# Reading a nanobody interface on V-type ATP synthase subunit F

The target is V-type ATP synthase subunit F from Candidatus Bathyarchaeota archaeon, possibly one domain of it. Subunit F belongs to the central rotor of these rotary enzymes.

Target sequence: MPGRIVVIADEETCTLFRLAGIGETYSVADPGEARRIVEQLEKGEDYILALVSERIASSMEGFEDLAVNLKMVTLIAFPDRRGAPTKATDTLREIVKRAIGFEVAV

The binder is a nanobody of 122 residues, numbered here straight along the chain rather than by an antibody scheme.

Starting binder: QVQLVESGGGSVQPGESLRLSCQASGRTFSSLNMAWYRQAPGKQRELVARIYNNGLPIYGDSAWGRFTISRDNTRNTVYLQMTSLNVEDTAVYYCNGDERRGRGPGERDDYWGRGTQVTVSS

In silico complex, binder last:
Amino acid sequence: MPGRIVVIADEETCTLFRLAGIGETYSVADPGEARRIVEQLEKGEDYILALVSERIASSMEGFEDLAVNLKMVTLIAFPDRRGAPTKATDTLREIVKRAIGFEVAV
Amino acid sequence: QVQLVESGGGSVQPGESLRLSCQASGRTFSSLNMAWYRQAPGKQRELVARIYNNGLPIYGDSAWGRFTISRDNTRNTVYLQMTSLNVEDTAVYYCNGDERRGRGPGERDDYWGRGTQVTVSS
């Protein structure tokens, strides 16, 4: 299903995703800001895969409850070190697979 | 070190529009996440809008649908276009710059302007 991929992480991680071709990045340090971003994305008309760094996701109170109640946004927590792109030429499929640890239709 | 100077505040009537500007001086404006906050008398400061260094915006609840934040990295300027103003929008509006590139928690490296007054009254 076509949709948008966004990244919510620290700036260093967001830079790696931008270099790999994912331009919709939100560099945050505050889980409240991350929640606001997710809620605002949910109000849009696009289906969104939101890759949230594990560090930020673990700081968000009620992350699991939020994730299951969203209709437009799919939240996926990813390991900050192992889930980030390693090269600017990584394909979208490879980036998503690395971020969540298995292949996902994108 | 970044200095931020707001302009464009003033008095308007309900329903009118106003455009705020924030001029940044110093290095690396294009790497900052920029924001507008506001504080009315007796209330806590609240986020109005933020625009990330890649140009993507988010809005506080009071601004959604009425305000638009934008940036011009060639002029080192961030804007807040406010429409459909009401008396509840009366506040001092502050420009904020966030230099959190590559930083972890402990995040008090924000830059703030002095603020510009917006007054909406009939």

Every structure and every verdict below is computed; no binding has been measured.

## The site

The modelled nanobody sits on two neighboring pieces of the target. One is a strand, E24 to V28, with G23 just before it. The other is a helix, whose residues E33, I37, Q40 and K43 face the binder. The patch is mixed: Y26, V28 and I37 offer greasy surface, while E24 and E33 bring negative charge.

CDR2 does most of the work. Binder R50 forms a salt bridge with target E33. Y52 packs on Y26, V28 and I37 and hydrogen-bonds to E33. The N54 side chain hydrogen-bonds to the backbone of G23 and T25, L56 packs on E24 and Y26, and I58 packs on I37. Y59 uses its own backbone to hydrogen-bond to Q40. From the framework, W64 packs on Q40 and K43. In CDR1, N33 hydrogen-bonds to S27.

Each mutant below is compared with the parent, meaning the best design so far. The parent changes only when a mutant is predicted to beat it.

## The strand-facing edge: CDR1 and the tip of CDR2

What happens to binding in the N33P + Y59S mutant?

Prediction: it likely goes down, and by a large margin. N33 gives the parent its hydrogen bonds to S27, and Y59 gives a backbone hydrogen bond to Q40. With both substitutions in place, the model no longer settles on a reliable placement, so there are no new contacts to read. Proline has no polar side chain to replace asparagine's, which may contribute, but the two changes can't be separated.

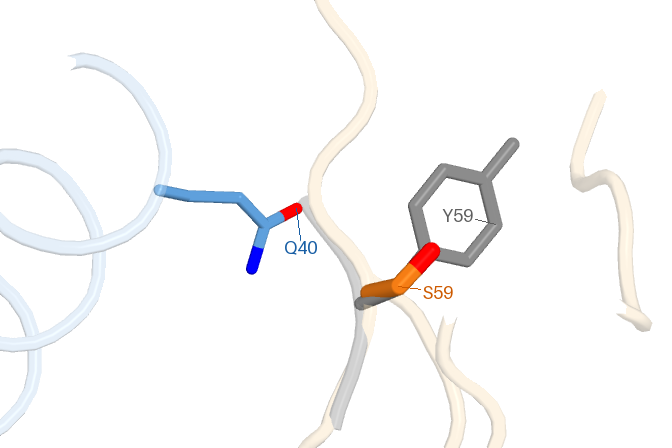
Close-up of Y59S on the parent's pose, with the old side chain in gray, the new one in orange and target residue Q40 in blue. Each close-up shows one of several predicted models, with close polar atoms joined by dashes; some don't hold up in repeat predictions, and the text doesn't count them.

Does the binder bind the target better with N54D?

Prediction: no, worse. N54 sits in CDR2, where its side chain hydrogen-bonds to the backbone of G23 and T25. Aspartate is nearly the same size but negatively charged, and the modelled complex loses its dependable pose. A likely reason is repulsion, since E24 of the target lies right there.

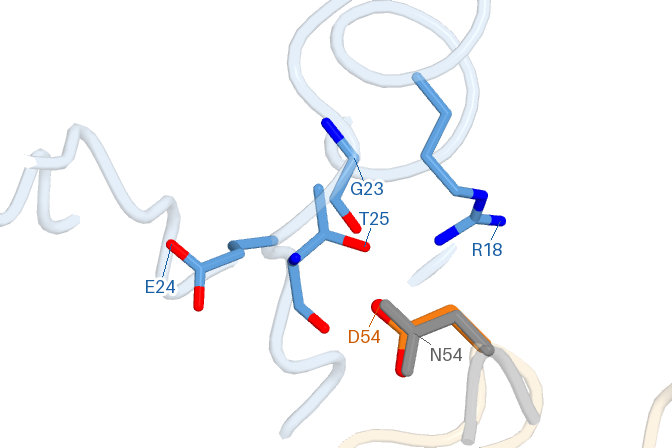
Close-up of N54D on the parent's pose, with target residues R18, G23, E24 and T25.

Would it be possible for you to tell me how binding shifts, if at all, with the N54L + R101P + R103S mutant?

Prediction: it shifts upward, so this mutant becomes the parent. L54 gives up the hydrogen bonds to G23 and T25 and packs on E24 instead. In CDR3, R101 only grazed E11, whereas P101 packs against it; position 103 has no steady contact either way. The whole pose also moves. L56 leaves E24 and gains I37, Q40 and L41, while Y59 and W64 both lose their contacts with Q40. The better-buried L56 may be part of the gain, but nothing here shows which of the three substitutions matters most.

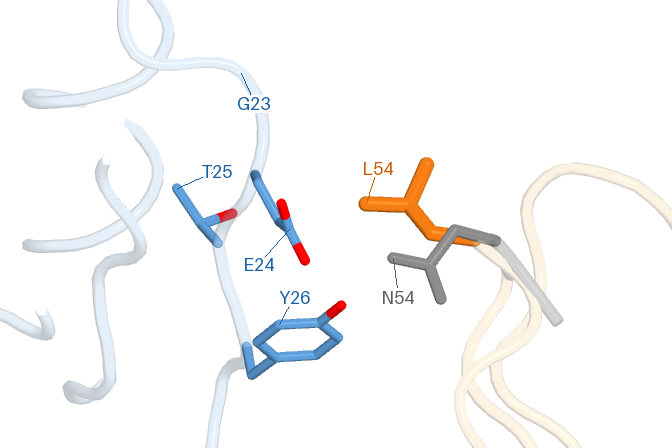
Close-up of N54L, with the old binder laid onto the new pose and target residues G23, E24, T25 and Y26.

## The greasy center of CDR2

I need a binder at least as good as the parent. Does the L56F mutant clear that bar?

Prediction: no, it falls far short. L56 now packs on Y26, I37, Q40 and L41, touching strand and helix together. Phenylalanine is just as greasy, yet the model finds no placement it can stand behind. Since greasiness is kept, the larger ring is the likelier problem: this pocket seems sized for leucine.

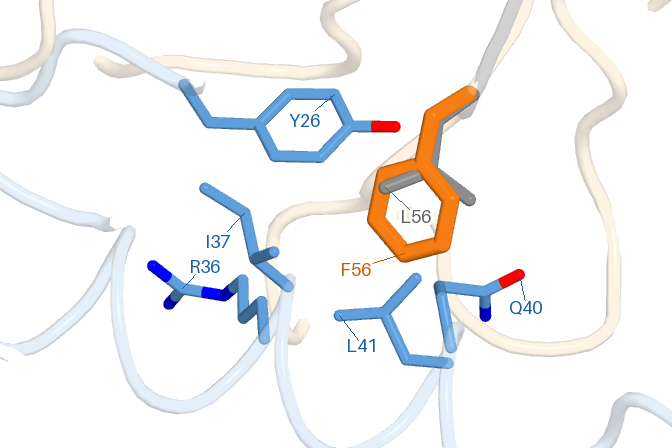
Close-up of L56F on the parent's pose, with target residues Y26, R36, I37, Q40 and L41.

What happens to binding in the L56P mutant?

Prediction: it likely goes down, again by a lot. P56 still packs on Y26 and adds a backbone hydrogen bond to it, but contact with I37, Q40 and L41 is gone. The pose shifts, and there are some gains: N33 hydrogen-bonds to the backbone of S27, L54 reaches G23 and I58 reaches Q40. Against that, I58 loses E33 and Y59 loses a backbone hydrogen bond to R36. The small, stiff proline probably can't fill the space leucine fills.

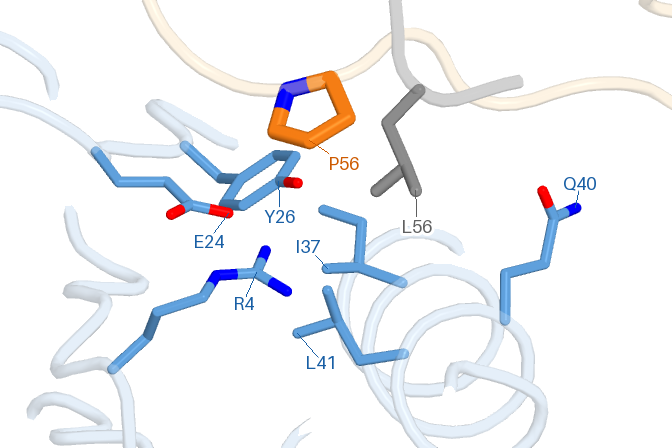
Close-up of L56P, with target residues R4, E24, Y26, I37, Q40 and L41.

Does the binder bind the target better with L54Q + P57T?

Prediction: no, worse. Q54 trades leucine's packing on E24 for a hydrogen bond to the backbone of T25. Position 57, also in CDR2, only grazes Q40 before and after, and P101 picks up some packing on S27. So a new hydrogen bond and a little extra packing don't rescue the mutant. Losing leucine's greasy contact may be the cost, though P57T came along and could share the blame.

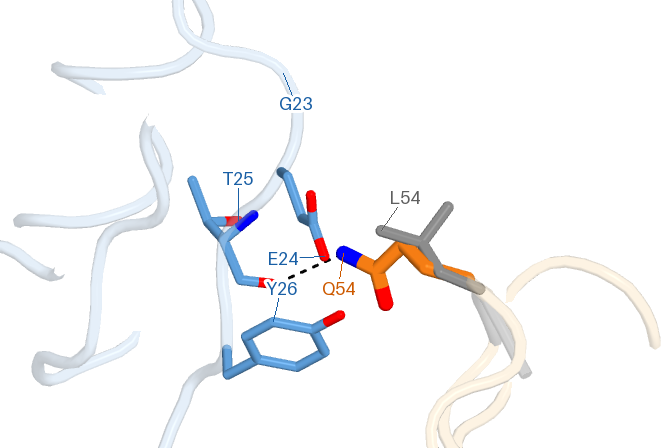
Close-up of L54Q, with target residues G23, E24, T25 and Y26.

Would it be possible for you to tell me how binding shifts, if at all, with the Y52K mutant?

Prediction: it shifts sharply downward. In the parent, Y52 packs on Y26, E33 and I37 and hydrogen-bonds to E33. Lysine could in principle pair with the negative charge of E33, but the model offers no trustworthy pose in which it does. The likely loss is the aromatic ring, which a flexible charged chain can't replace between Y26 and I37.

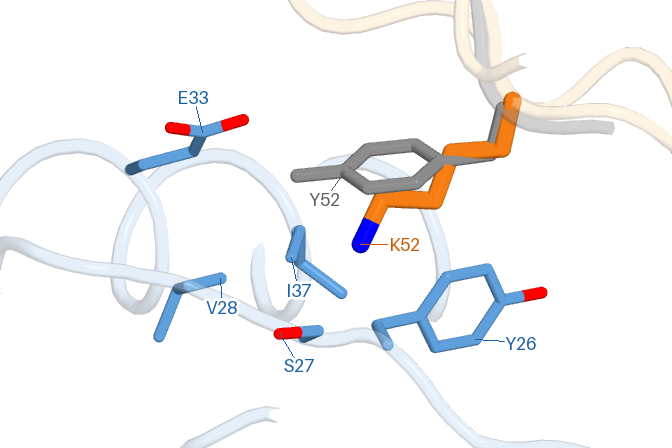
Close-up of Y52K on the parent's pose, with target residues Y26, S27, V28, E33 and I37.

I need a binder at least as good as the parent. Does the Y52F mutant clear that bar?

Prediction: yes, and it surpasses it, so F52 is carried forward. This is the smallest of edits, removing one hydroxyl. The hydrogen bond to E33 disappears, while the ring packs on Y26, V28 and I37. A plausible reading is that a purely greasy ring suits these neighbors better than one with a polar group. R50 remains in the binder to answer the charge of E33.

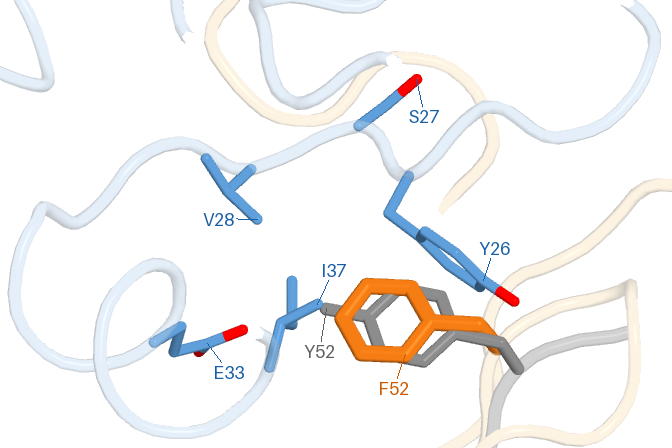
Close-up of Y52F, with target residues Y26, S27, V28, E33 and I37.

## CDR1 and CDR3 around the strand's end

What happens to binding in the L32F mutant?

Prediction: it likely stays put. Residue 32 is in CDR1, next door to N33, but neither leucine nor phenylalanine has a steady contact with the target there. A swap between two greasy side chains away from the interface has little to change. The parent stays as it was.

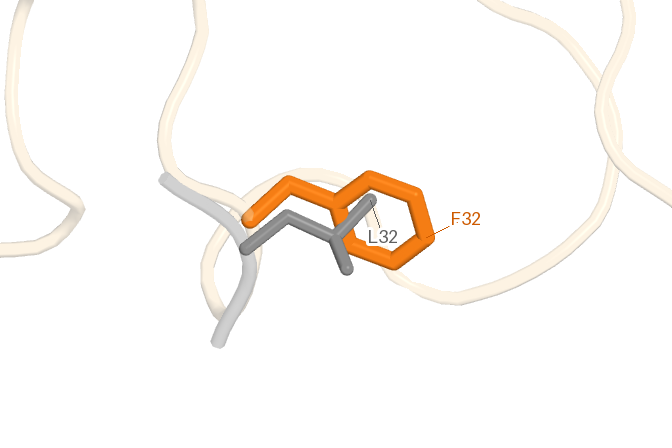
Close-up of L32F, where no target residue is close enough to be drawn.

Does the binder bind the target better with N33A + P101G + G102V?

Prediction: no, worse. In the parent, P101 shares a backbone-to-backbone hydrogen bond with E11 and packs on S27; G101 keeps neither. N33 was only brushing S27, and A33 loses even that. V102 lightly touches E11, where G102 had lightly touched D10, V28 and A29. The clearest loss is at 101, and glycine, having no side chain, has nothing to pack with. Still, the three substitutions were tested only together.

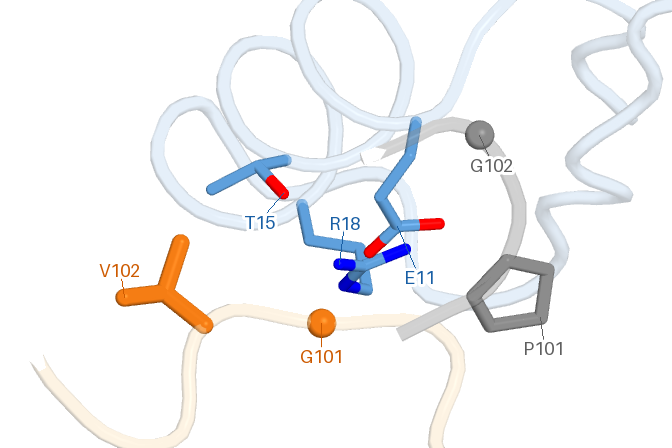
Close-up of P101G and G102V, with the old binder laid onto the new pose and target residues E11, T15 and R18.

Would it be possible for you to tell me how binding shifts, if at all, with the L54N + P57T + P101G mutant?

Prediction: it shifts far downward. N54 swaps packing on E24 for a hydrogen bond to Y26. T57 merely skims Q40, where P57 had packed on it. G101 gives up the contacts with E11 and S27 for a faint touch on R18, and R50 stops packing on E33. Packing thins out at several places at once, which may explain the size of the drop, but no single substitution can be held responsible.

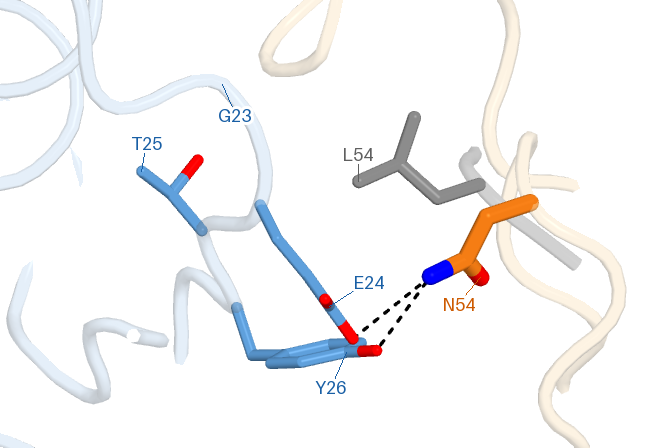
Close-up of L54N, with target residues G23, E24, T25 and Y26.

I need a binder at least as good as the parent. Does the N33Y + P105D mutant clear that bar?

Prediction: yes, and it goes beyond it, so both substitutions join the parent. N33 had been only brushing S27. Y33 packs on S27 and its side chain hydrogen-bonds to that residue's backbone. Position 105, in CDR3, has no steady target contact before or after. The larger tyrosine probably reaches the strand better, and the contacts point to it rather than to D105, though the pair was never split.

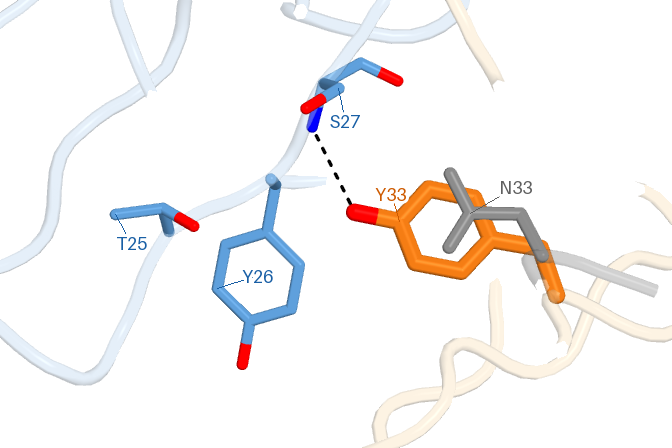
Close-up of N33Y, with target residues T25, Y26 and S27.

## Back to the CDR2 core

What happens to binding in the F52W mutant?

Prediction: it likely goes down, by a large margin. F52 packs on Y26 and I37. Tryptophan is also aromatic and greasy, but the model can't place the complex reliably with it. Size is the likely culprit, as the double ring needs more room than phenylalanine.

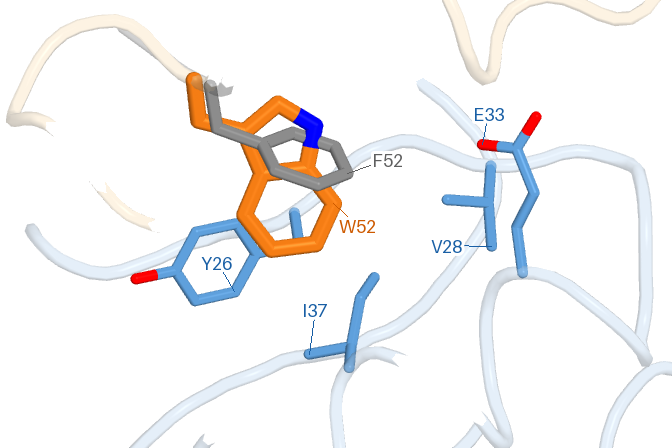
Close-up of F52W on the parent's pose, with target residues Y26, V28, E33 and I37.

Does the binder bind the target better with I58H?

Prediction: no, much worse. I58 lies along the helix, packing on E33, R36 and I37. Histidine brings a polar ring in place of a compact greasy side chain, and no dependable pose comes out. The lost greasy contact with I37 is a reasonable suspect.

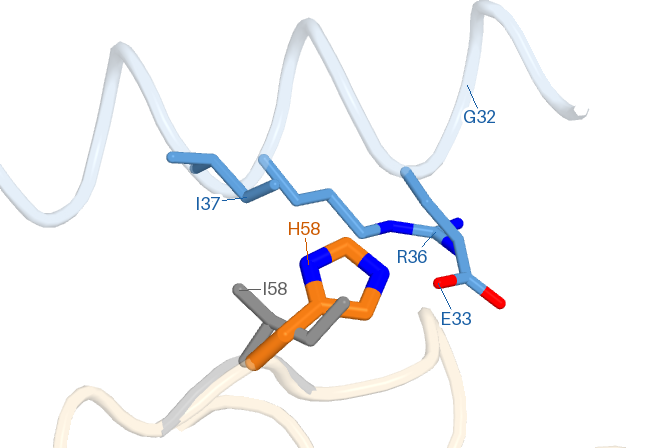
Close-up of I58H on the parent's pose, with target residues G32, E33, R36 and I37.

Would it be possible for you to tell me how binding shifts, if at all, with the Y33S + F52Y + P101G mutant?

Prediction: it shifts downward. S33 makes no steady contact, so tyrosine's packing and hydrogen bond at S27 are both lost. G101 just brushes S27, where P101 had packed on it. Y52 keeps its packing on Y26 and I37 and regains the hydrogen bond to E33, yet the mutant is still expected to bind less well. The weakened hold on S27 probably matters, but the three effects can't be told apart.

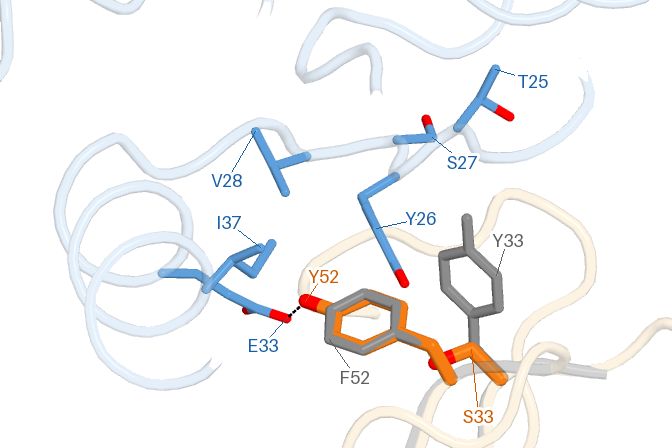
Close-up of F52Y and Y33S, with target residues T25, Y26, S27, V28, E33 and I37.

I need a binder at least as good as the parent. Does the Y59H mutant clear that bar?

Prediction: no, it falls well short. The parent's contact here is a hydrogen bond from the backbone of Y59 to R36, which histidine could in principle also make. Instead the pose becomes unreliable. The listed contacts don't explain why the side chain matters so much.

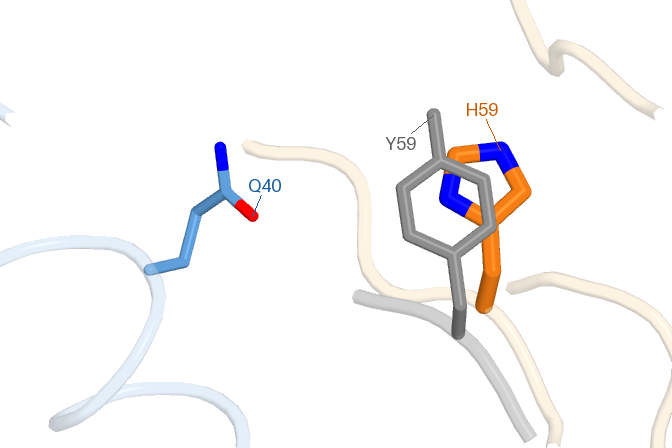
Close-up of Y59H, with target residue Q40.

What happens to binding in the F52I + S103R mutant?

Prediction: it likely goes down, and steeply. Isoleucine is greasy but has no aromatic ring to set against Y26 and I37. S103 only skims E11 in the parent, and arginine returns the starting residue to that spot. The model gives no firm placement for either new side chain, so the fall can't be divided between them.

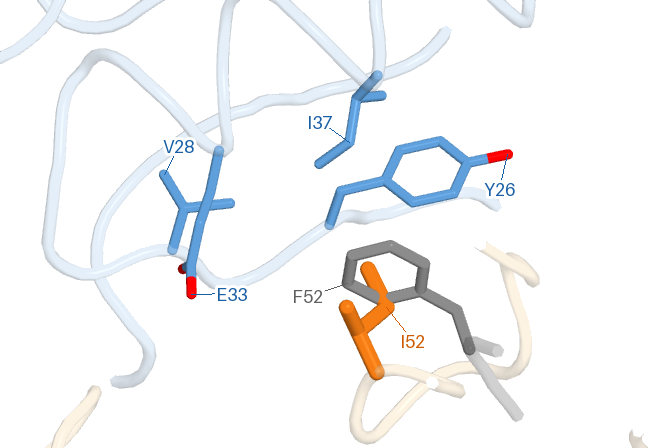
Close-up of F52I, with target residues Y26, V28, E33 and I37.

## The finished design

The parent at this point is the overall best. It carries N33Y, Y52F, N54L, R101P, R103S and P105D, and is predicted to be far better than the starting binder, with moderate confidence in its modelled interface.

Final binder: QVQLVESGGGSVQPGESLRLSCQASGRTFSSLYMAWYRQAPGKQRELVARIFNLGLPIYGDSAWGRFTISRDNTRNTVYLQMTSLNVEDTAVYYCNGDERPGSGDGERDDYWGRGTQVTVSS

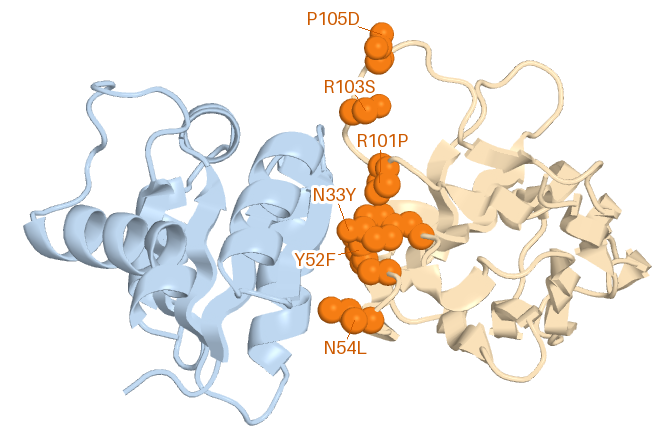
The whole final complex, with the target in pale blue, the binder in pale orange and the side chains that differ from the start as orange spheres.

## What this target wants from a binder

The predictions favor a compact, greasy CDR2 core laid between the target's strand and helix. Position 52 wants a phenylalanine-sized aromatic ring against Y26 and I37. Tyrosine is workable but ranks lower, and lysine and tryptophan each fail alone; isoleucine fails too, though alongside S103R. Position 56 wants leucine, since both the bigger phenylalanine and the smaller proline are heavily penalized. Position 58 wants to keep isoleucine over histidine.

At the tip of CDR2, leucine at 54 is the favored choice beside E24. Aspartate alone is worse than the original asparagine, while leucine's advantage over asparagine and glutamine rests on combined edits. Position 57 is best left as proline for now, as threonine appears only in losing combinations.

On the strand side, position 33 seems to want a side chain that can both pack on S27 and hydrogen-bond to its backbone. Tyrosine does so; proline, alanine and serine all sit in losing groups. Proline at 101 looks worth keeping, because glycine there turns up only in mutants that do worse, though never by itself.

Charge helps where it is matched: R50 pairs with E33, and in the final model D61 pairs with R36. Neither was varied, so their worth is inferred from contacts alone. Y59 is best left alone too, even though its visible contact comes only from its backbone.

What to avoid is negative charge beside E24, oversized rings in the CDR2 core, and trading a well-packed greasy side chain for a lone hydrogen bond.